# An antibody Fv against a cyanobacterial nucleotidyl transferase domain

The starting design is an antibody Fv whose heavy and light chains sit over a target helix and the neighbouring strand and loops. Its target is a polymerase nucleotidyl transferase domain-containing protein from Cyanobacteriota. Nothing here is measured in an assay: structures and binding effects alike are computed.

Target sequence: MSTSAVTPCASRAEVLARLRQYFPDLASQFRVSNLALFGSFARDEPTPTSDVDLLVSFAEPIGFGFIHLADRLEALLGRRVDLVASDGIKENRRTSIMSSLIHVAP

Starting design: VH: EVQLVQSGAEVKKPGSSVKVSCKASGGSSSNDGDSWVRQAPGQGLEWMGGIVPTYGLTNYAQKFQGRVTITADESTSTAYMELSSLRSEDTAVYYCARYDSLNPTGLIWGQGTLVTVSS VL: NFMLTQPHSVSESPGKTVTISCTRSSGSIGSNYVYWYQQRPGSAPTTVIYRDDERPSGVPDRFSGSIDSSSNSASLTISGLKTEDEADYYCQSDDNSLDTEVFGGGTKLTVL

Predicted starting complex, target first:
């Protein structure tokens, strides 16, 4: 599982490709049932310092493992990740998240 | 960098409870996680539980289930661990430790809080 | 759940190399990242290796981490040992099925 320094993703296409490549591992190791991209990467407008914004759903409830999933995603993408649980979306964020949402996997 | 400062040492009687605080300074993120780990005298590190403050997601080690409660107050950047029904074998240094998503190099540890349980 | 087993103690002379093992009892060591923490007497632990083999800024490059799938173990290797390396070392990994963290029992390193 070692993910020695990876090239940071710089585009929507790179993020999507890498997430789809590793989705089977994320599903098996962290019970991820759905993954979607939102924010600047989903609009294909990232800057060199943009976070990758991800919306996640789980096949079974997750607890503290949420933190370890976020860490794994950062290692895979070479970028900071803003990970949002689909059942934890604050109401004031719902419209902005949904307006740019791109399905990643499965 | 995040720094964690814990409340001071406590001496407790068996059967009572203790609540240790852990105040974070520096930036925070919705993906930060706080762990609580104890170390009895001369012993190793033992994970007790953790919390994701933004979502209130908690999990506890089976050994402490039912006796430990971990909470967080985002307005004061402070996490709390409460251990009830104390016994002499709960004498230990209690650490809070954070996975800082802004600098994810493993856990960043508080200074530790000695809790002594004596009759 | 699983355990992480470390040798209780290791010793070696200054300038030499030591390796501290961390063996996972069930499930694959490769399922989750392994972290290594150094704890000097009276102090809180600090990270020397994260994500299996990465070093935080300020940790000398004589500290390295590795994973061995065949023995289901992680290793911390410290080359060019210095007396300041004398400390307790803990490996740590996560149990995703229980959403818990697991620490190894710790290894006391003596530099003689």
């Amino acid at each position: 599982m070692s993910t020695s320094a990876v090239t940071p993703c710089a585009s929507r296409a790179e993020v999507l490709a890498r997430l789809r490549q590793y989705f089977p591992d994320l599903a098996s190791q962290f019970r991820v049932s759905n993954l979607a991209l939102f924010g600047s990467f989903a609009r294909d407008e990232p800057t060199p310092t943009s976070d990758v914004d991800l919306l996640v759903s789980f096949a079974e409830p997750i607890g503290f493992g949420f933190i370890h999933l976020a860490d794994r995603l950062e290692a895979l993408l070479g970028r900071r990740v803003d990970l949002v649980a689909s059942d934890g979306i604050k109401e004031n964020r719902r419209t902005s998240i949904m307006s740019s949402l791109i399905h990643v996997a499965p | 960098e995040v720094q964690l400062v814990q409340s001071g040492a406590e001496v407790k009687k068996p059967g009572s409870s203790v609540k240790v605080s852990c105040k974070a300074s520096g930036g925070s993120s919705s993906n930060d996680g706080d762990s609580w780990v104890r170390q009895a005298p001369g012993q190793g590190l033992e994970w007790m539980g953790g919390i994701v403050p933004t979502y209130g997601l908690t999990n506890y080690a089976q050994k402490f289930q039912g006796r430990v409660t971990i909470t967080a107050d985002e307005s004061t950047s402070t996490a709390y661990m409460e251990l009830s029904s104390l016994r002499s074998e709960d004498t230990a240094v209690y650490y809070c430790a954070r996975y800082d998503s802004l600098n994810p190099t493993g856990l960043i540890w508080g200074q530790g809080t000695l809790v002594t349980v004596s009759s | 759940n699983f355990m992480l087993t470390q040798p209780h103690s290791v010793s070696e002379s200054p300038g030499k190399t030591v390796t501290i093992s961390c063996t996972r009892s069930s499930g694959s060591i490769g399922s989750n990242y392994v972290y290594w923490y150094q704890q000097r007497p009276g102090s809180a632990p600090t990270t020397v290796i994260y994500r299996d083999d990465e070093r935080p800024s300020g940790v000398p490059d004589r500290f390295s981490g590795s994973i061995d799938s065949s023995s289901n173990s992680a290793s911390l290797t410290i080359s060019g040992l210095k007396t300041e390396d004398e400390a307790d070392y803990y490996c740590q990994s996560d149990d995703n099925s229980l959403d818990t963290e697991v620490f190894g029992g710790g290894t006391k390193l003596t530099v003689l």

Residues are numbered sequentially along each chain, without an antibody numbering scheme.

Heavy-chain Val52, Tyr55, Leu57 and Tyr99 cover a hydrophobic patch formed by target Phe64, Phe66 and Ile67, while heavy-chain Asn31 hydrogen-bonds to the backbone of target Leu83. Further along the helix, light-chain Tyr33 rests against target Arg72 and Ala75, and light-chain Arg51 pairs with target Asp71. Each mutant is made from and compared with the reference, the best design so far.

## Mutant 1

Does heavy-chain T58Q + light-chain E101T leave affinity intact?

Prediction: No, affinity drops.

Light-chain Glu101 lies against target Phe64, which the shorter threonine hardly reaches. Heavy-chain position 58 only grazes target Gly63 with either residue. Reduced cover of the aromatic ring or the missing negative charge may account for the drop.

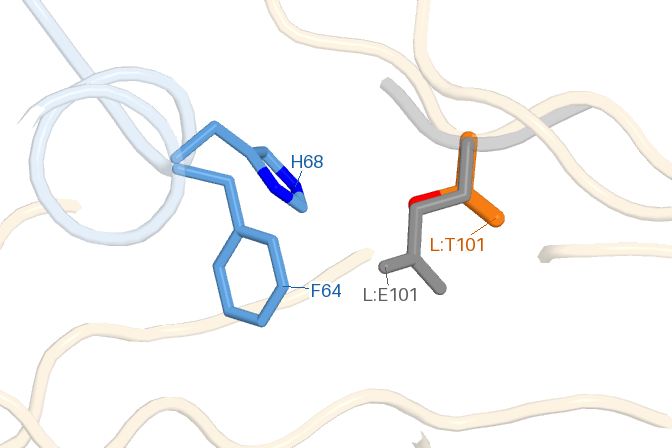
Light-chain E101T is shown with the old side chain in gray, the new one in orange, and target Phe64 and His68 in blue. Only one of the repeated predictions is pictured each time, with dashes for its possible hydrogen bonds; the text follows the consensus of the predictions, so the two can differ.

## Mutant 2

Could heavy-chain N31I + G33Q boost binding?

Prediction: No, it likely reduces binding sharply.

The mutant cannot be placed reliably on the target, so any explanation is inferred from the reference. Isoleucine lacks the amide that lets Asn31 bond to the backbone of target Leu83. Glutamine may also crowd the space between Gly33 and target Phe64 and Ile67.

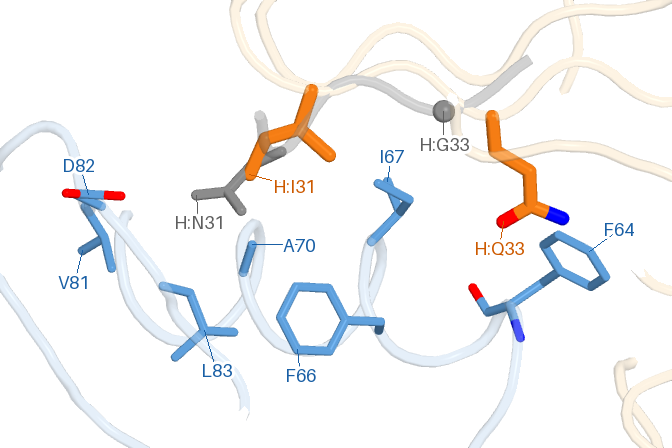
Heavy-chain N31I + G33Q appears with target Phe64, Ile67, Ala70 and Leu83.

## Mutant 3

With heavy-chain S30G + light-chain E101L, is binding tightened or loosened?

Prediction: Greatly loosened, by the look of it.

Leucine keeps the glutamate's contact with target Phe64 but carries no charge, and glycine may make the first heavy-chain loop more flexible. Elsewhere, light-chain Asn96 lets go of target Gln29, and heavy-chain Leu102 loses its packing against target Arg80. Neither substitution can be blamed alone.

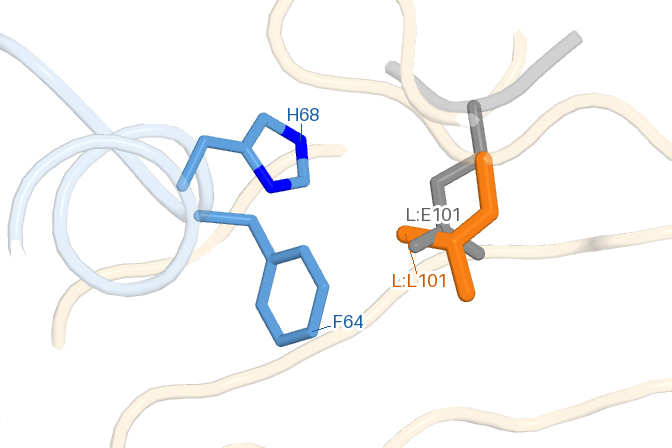
Light-chain E101L is drawn beside target Phe64 and His68.

## Mutant 4

What's the effect of heavy-chain G33K + light-chain D53N on binding, in brief?

Prediction: Strongly negative.

No dependable bound structure emerges. Heavy-chain Gly33 again gives way to a long side chain, now charged, which probably fits poorly beside target Phe64 and Ile67. The light-chain substitution may also disturb Asp53's hydrogen bonds to target Ser2 and Ser4.

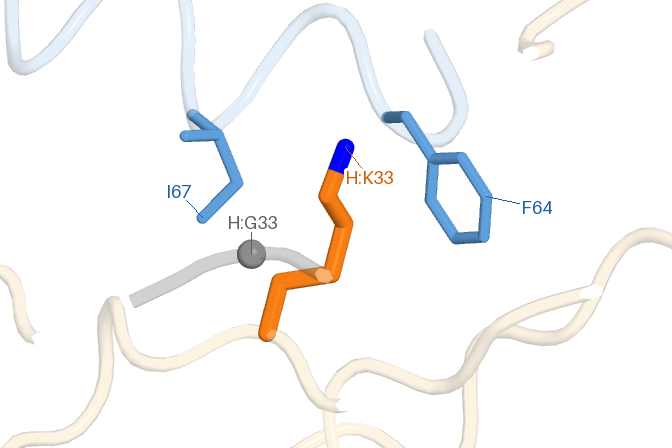
Heavy-chain G33K is shown with target Phe64 and Ile67.

## Mutant 5

Can heavy-chain N31F + Y55A be regarded as beneficial for engaging the target?

Prediction: No, it is highly detrimental.

In the reference, both residues hydrogen-bond to the backbone of target Leu83, and Tyr55 also covers target Phe66 and Gly88. Neither new side chain can form such a bond, and alanine offers little surface. This is a plausible cause, though the mutant's binding position is uncertain.

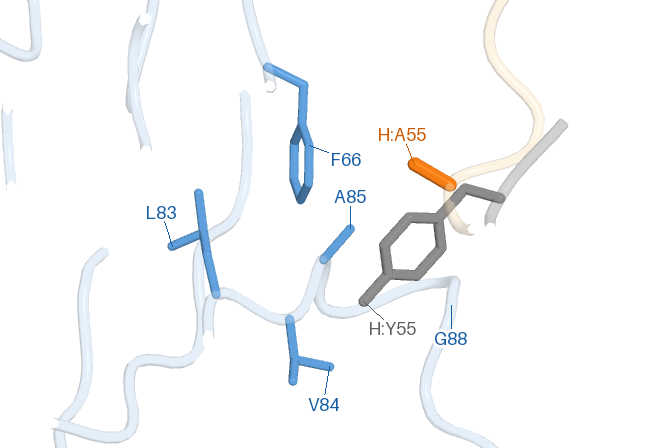
Heavy-chain Y55A appears with target Phe66, Leu83 and Gly88.

## Mutant 6

Does heavy-chain G33A + L57M leave affinity intact?

Prediction: No, affinity falls.

Alanine meets target Phe64 and Ile67 more fully than glycine, and methionine keeps leucine's contacts with target Gly63 and Phe66. However, heavy-chain Tyr55 loses its bond to target Leu83, and heavy-chain Asn31 leaves target Ala70. Even a little added bulk may displace neighbouring contacts.

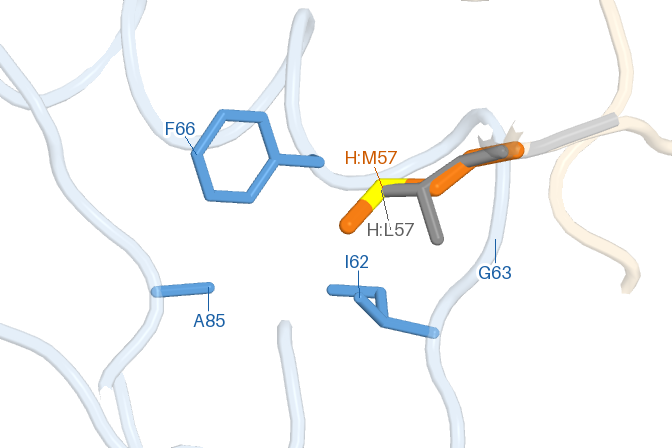
Heavy-chain L57M is drawn with target Gly63 and Phe66.

## Mutant 7

Could heavy-chain T54K + light-chain G30Y boost binding?

Prediction: No, it likely reduces binding.

Heavy-chain Thr54 brushes target Lys90, whereas lysine finds no stable partner, perhaps because like charges repel. The light-chain tyrosine only skims target Met1, as glycine does. Backbone hydrogen bonds appear elsewhere, but light-chain Asp99 loses its salt bridge to target Arg31.

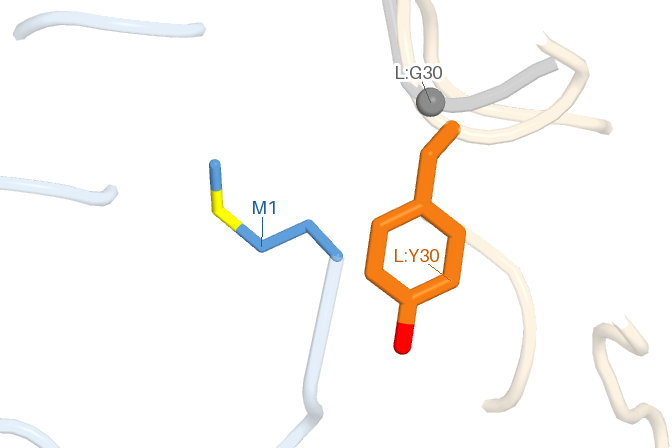
Light-chain G30Y is shown beside target Met1.

## Mutant 8

With heavy-chain L57S + light-chain Y33F, is binding tightened or loosened?

Prediction: Tightened, by the look of it.

Phenylalanine gives up tyrosine's hydrogen bond to target Thr3 but nestles against target Met1, Thr3 and Asp71 as well as Arg72 and Ala75. Serine surrenders leucine's packing against target Gly63 and Phe66. The ring's broader contact may outweigh that loss, although the two effects are not separated. This mutant becomes the reference.

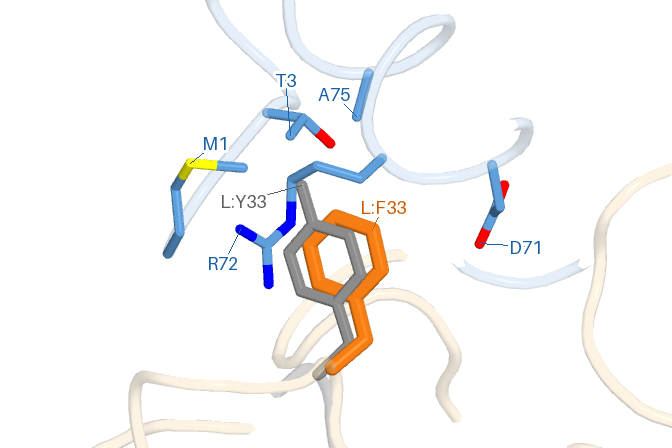
Light-chain Y33F appears with target Met1, Thr3, Asp71, Arg72 and Ala75.

## Mutant 9

What's the effect of heavy-chain D32G + light-chain N96S on binding?

Prediction: Neutral.

Heavy-chain position 32 has only a glancing contact with target Ile67 either way. Light-chain Ser96 stays against target Phe30 and, while losing asparagine's bond to target Gln29, bonds through its backbone to target Arg31. The exchanges seem to balance, and the reference stands.

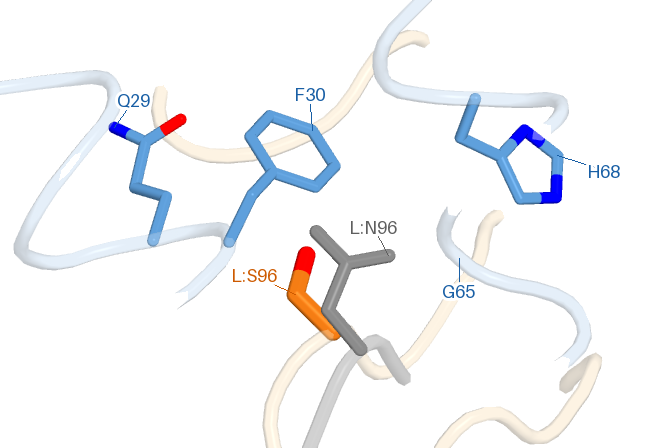
Light-chain N96S is drawn with target Gln29 and Phe30.

## Mutant 10

Can heavy-chain S35Y + light-chain D99E be regarded as beneficial for binding?

Prediction: No, it is detrimental.

Light-chain Asp99 hydrogen-bonds to the backbone of target Gly63 and Gly65. Glutamate has the same charge but makes no lasting contact, suggesting that length matters. The new heavy-chain tyrosine reaches target Phe64 better than serine, but heavy-chain Tyr99 loses its packing there and at target His68.

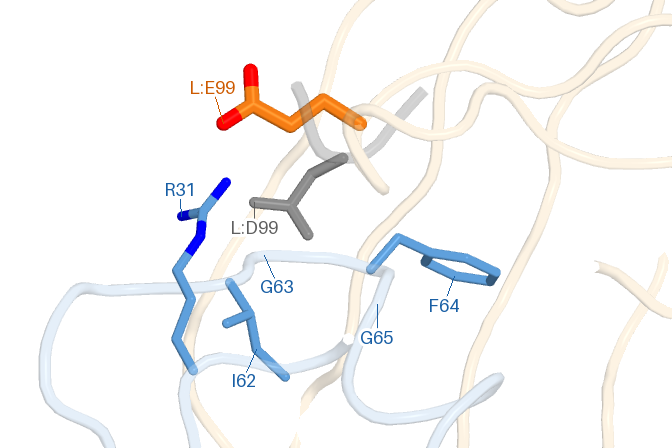
Light-chain D99E is shown with target Arg31, Gly63, Phe64 and Gly65.

## Mutant 11

Does heavy-chain S57E + light-chain D52I leave affinity intact?

Prediction: Yes, affinity is about the same.

Glutamate sits more closely against target Gly63 than serine, while light-chain Asp99 loses its hold on that residue, possibly an even trade. Light-chain position 52 remains on the fringe, near target Met1. Neither substitution is carried forward.

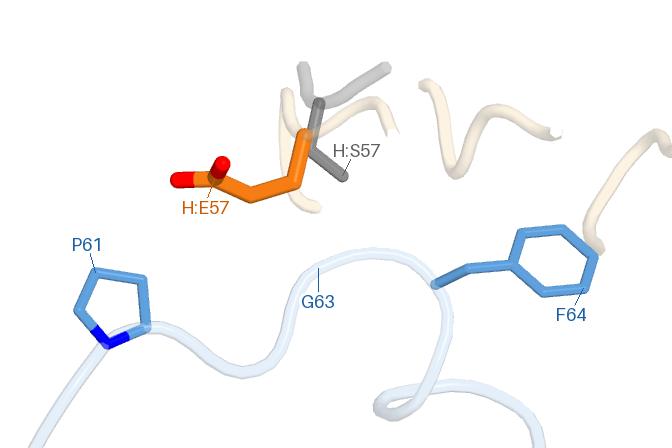
Heavy-chain S57E appears with target Pro61, Gly63 and Phe64.

## Mutant 12

Could heavy-chain Y55K + light-chain F33W boost binding?

Prediction: No, it likely weakens binding.

Heavy-chain Tyr55 spans target Ile62, Phe66 and Ala85, of which lysine keeps only Phe66. Tryptophan bonds to the backbone of target Met1 but loses phenylalanine's packing against target Met1 and Thr3. A poorer fit at either site could be responsible.

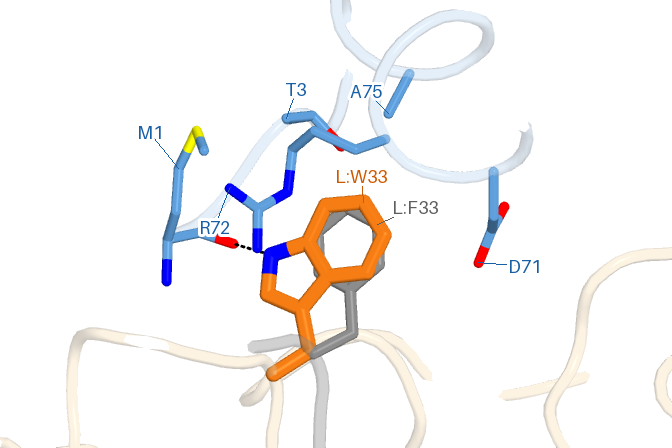
Light-chain F33W is drawn with target Met1, Thr3, Asp71, Arg72 and Ala75.

## Mutant 13

With light-chain F33S + R51N, is binding tightened or loosened?

Prediction: Much loosened, it seems.

In the reference, Phe33 lies against the target helix and Arg51 forms salt bridges with target Asp71 and Glu74. Smaller, neutral residues probably remove both anchors, though the modelled complex is too uncertain to show their contacts.

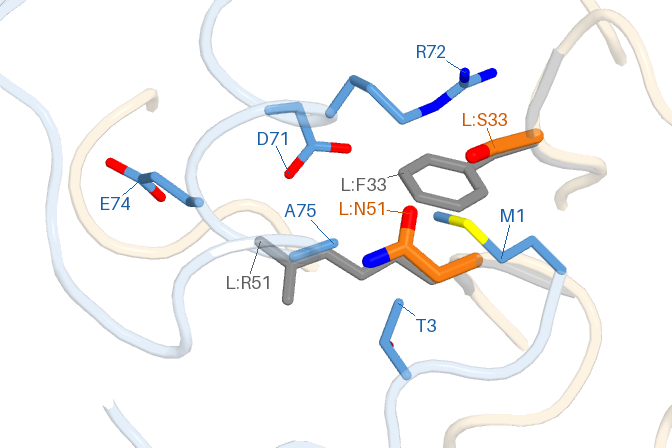
Light-chain F33S + R51N is laid onto the reference's pose beside target Asp71, Arg72, Glu74 and Ala75.

## Mutant 14

What's the effect of heavy-chain D34N + P104H on binding?

Prediction: Negative.

Histidine makes fuller contact with target Glu74 than proline, and heavy-chain position 34 still only grazes target Phe64. The cost may be indirect: light-chain Asp53, Asp99 and Glu101 lose hydrogen bonds to target Ser2, Gly65 and His68, respectively.

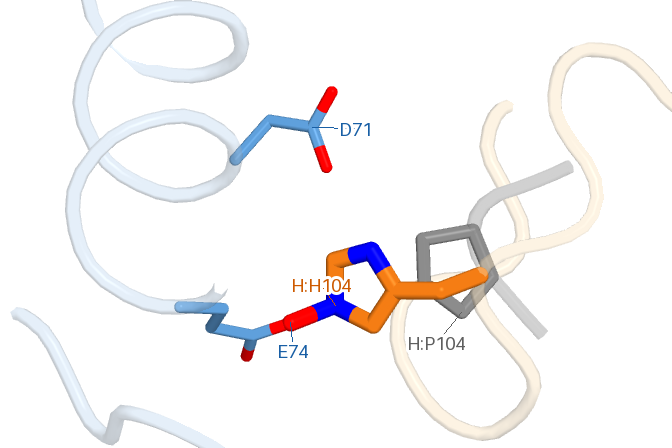
Heavy-chain P104H is shown with target Asp71 and Glu74.

## Mutant 15

Can heavy-chain L102D + light-chain F33D be regarded as beneficial for engaging the target?

Prediction: No, it is severely detrimental.

Heavy-chain Asp102 turns leucine's packing against target Arg80 into a salt bridge. Light-chain Asp33, however, holds none of the ring's contacts and may be repelled by target Asp71, which also loses its bond to light-chain Tyr35. The new ion pair apparently cannot compensate.

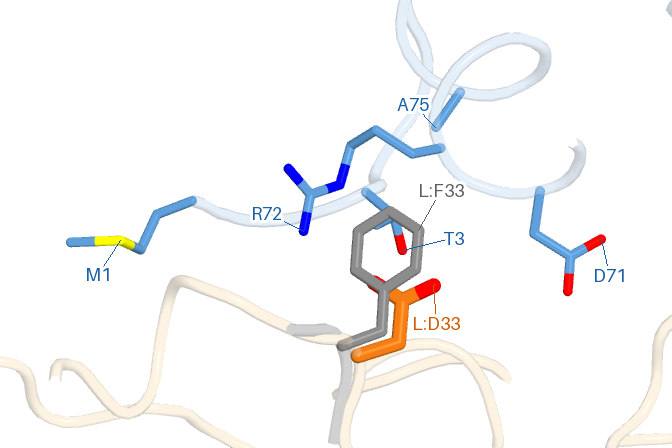
Light-chain F33D appears with target Thr3, Asp71, Arg72 and Ala75.

## Mutant 16

Does heavy-chain S57L + light-chain E54Q leave affinity unchanged?

Prediction: No, affinity actually increases.

Restoring leucine recovers the packing against target Gly63 and Phe66 that serine lacks. Heavy-chain Trp47 and Val52 also gain contact with target Phe64 and Phe66, respectively. Light-chain Gln54 settles against target Ser4, which glutamate only brushes. Either substitution may contribute, and both enter the reference.

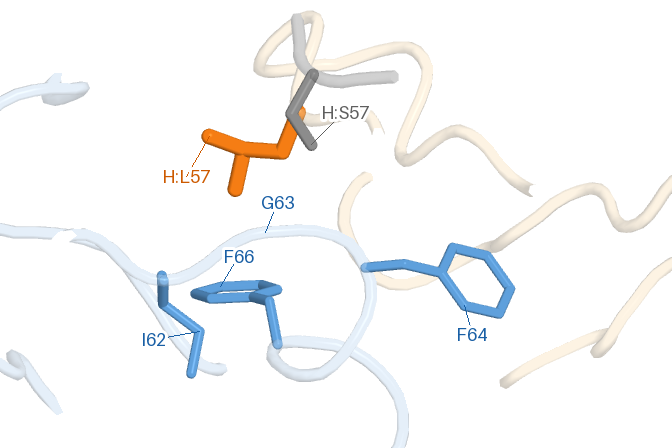
Heavy-chain S57L is drawn with target Gly63, Phe64 and Phe66.

## Mutant 17

Could light-chain D94F + E101D boost binding?

Prediction: Yes, it likely boosts binding.

Asp94 touches and hydrogen-bonds to target His68, whereas phenylalanine spreads across target Phe30, Phe64, Gly65 and His68. Asp101 gives up glutamate's contact with target Phe64 and supplies the bond to His68. The pair appears complementary, adding a ring to an aromatic cluster while leaving the histidine a polar partner. This mutant becomes the reference.

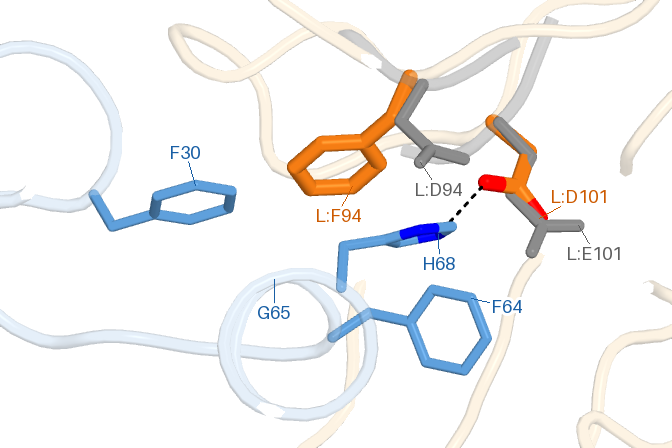
Light-chain D94F + E101D is shown with target Phe30, Phe64, Gly65 and His68.

## Mutant 18

With heavy-chain Y55W + light-chain D101Q, is binding tightened or loosened?

Prediction: Greatly loosened, by the look of it.

Tryptophan still covers target Phe66 and Gly88 but loses tyrosine's packing and backbone bond at target Ala85. Heavy-chain Asn31 also comes away from target Leu83, suggesting a weakened hold on the strand. Light-chain Gln101 retains the bond to target His68, though a neutral amide may be a poorer partner than aspartate.

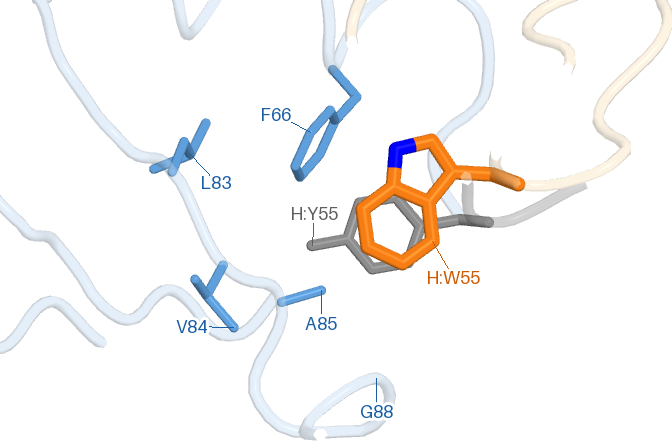
Heavy-chain Y55W appears with target Phe66, Leu83, Ala85 and Gly88.

## Which design comes out best?

Mutant 17 does, and it is predicted to bind far better than the start, with a confidently modelled interface. It carries light-chain Y33F + E54Q + D94F + E101D, while the heavy chain is back to its starting sequence.

Final design: VH: EVQLVQSGAEVKKPGSSVKVSCKASGGSSSNDGDSWVRQAPGQGLEWMGGIVPTYGLTNYAQKFQGRVTITADESTSTAYMELSSLRSEDTAVYYCARYDSLNPTGLIWGQGTLVTVSS VL: NFMLTQPHSVSESPGKTVTISCTRSSGSIGSNFVYWYQQRPGSAPTTVIYRDDQRPSGVPDRFSGSIDSSSNSASLTISGLKTEDEADYYCQSFDNSLDTDVFGGGTKLTVL

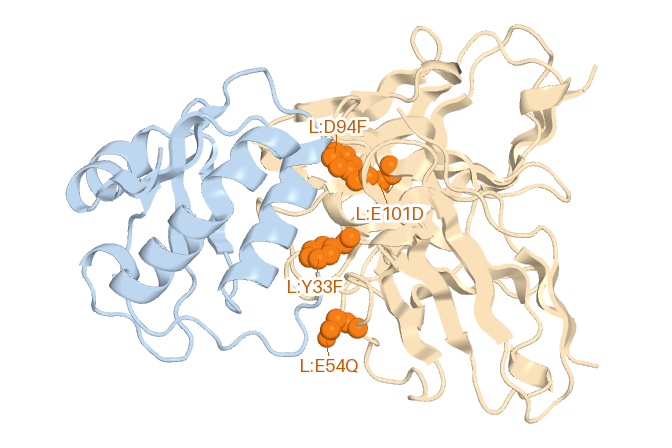
The whole final complex shows the target in pale blue, the binder in pale orange, and side chains that differ from the start as orange spheres.

## What does this target want from a binder?

Because the substitutions come in pairs, preferences at single positions are inferences. The predictions favor hydrophobic cover for target Phe64, Phe66 and Ile67, supplied by heavy-chain Trp47, Val52, Tyr55, Leu57 and Tyr99 and light-chain Phe94. Of these, heavy-chain position 57 appears to tolerate polar residues too. Phenylalanine is also favored at light-chain position 33, against target Arg72 and Ala75.

Around this core, they favor polar side chains with the right reach. Heavy-chain Asn31 and Tyr55 bond to the target strand's backbone, and light-chain Arg51 meets target Asp71 and Glu74. Short acids at light-chain positions 99 and 101 engage target Arg31 and His68, respectively.

The predictions disfavor mutants that enlarge heavy-chain Gly33, replace heavy-chain Asn31 or Tyr55, lengthen light-chain Asp99, remove the charge at light-chain position 51 or 101, or put a small polar residue at light-chain position 33. A new contact is not expected to help when it costs the anchors around it.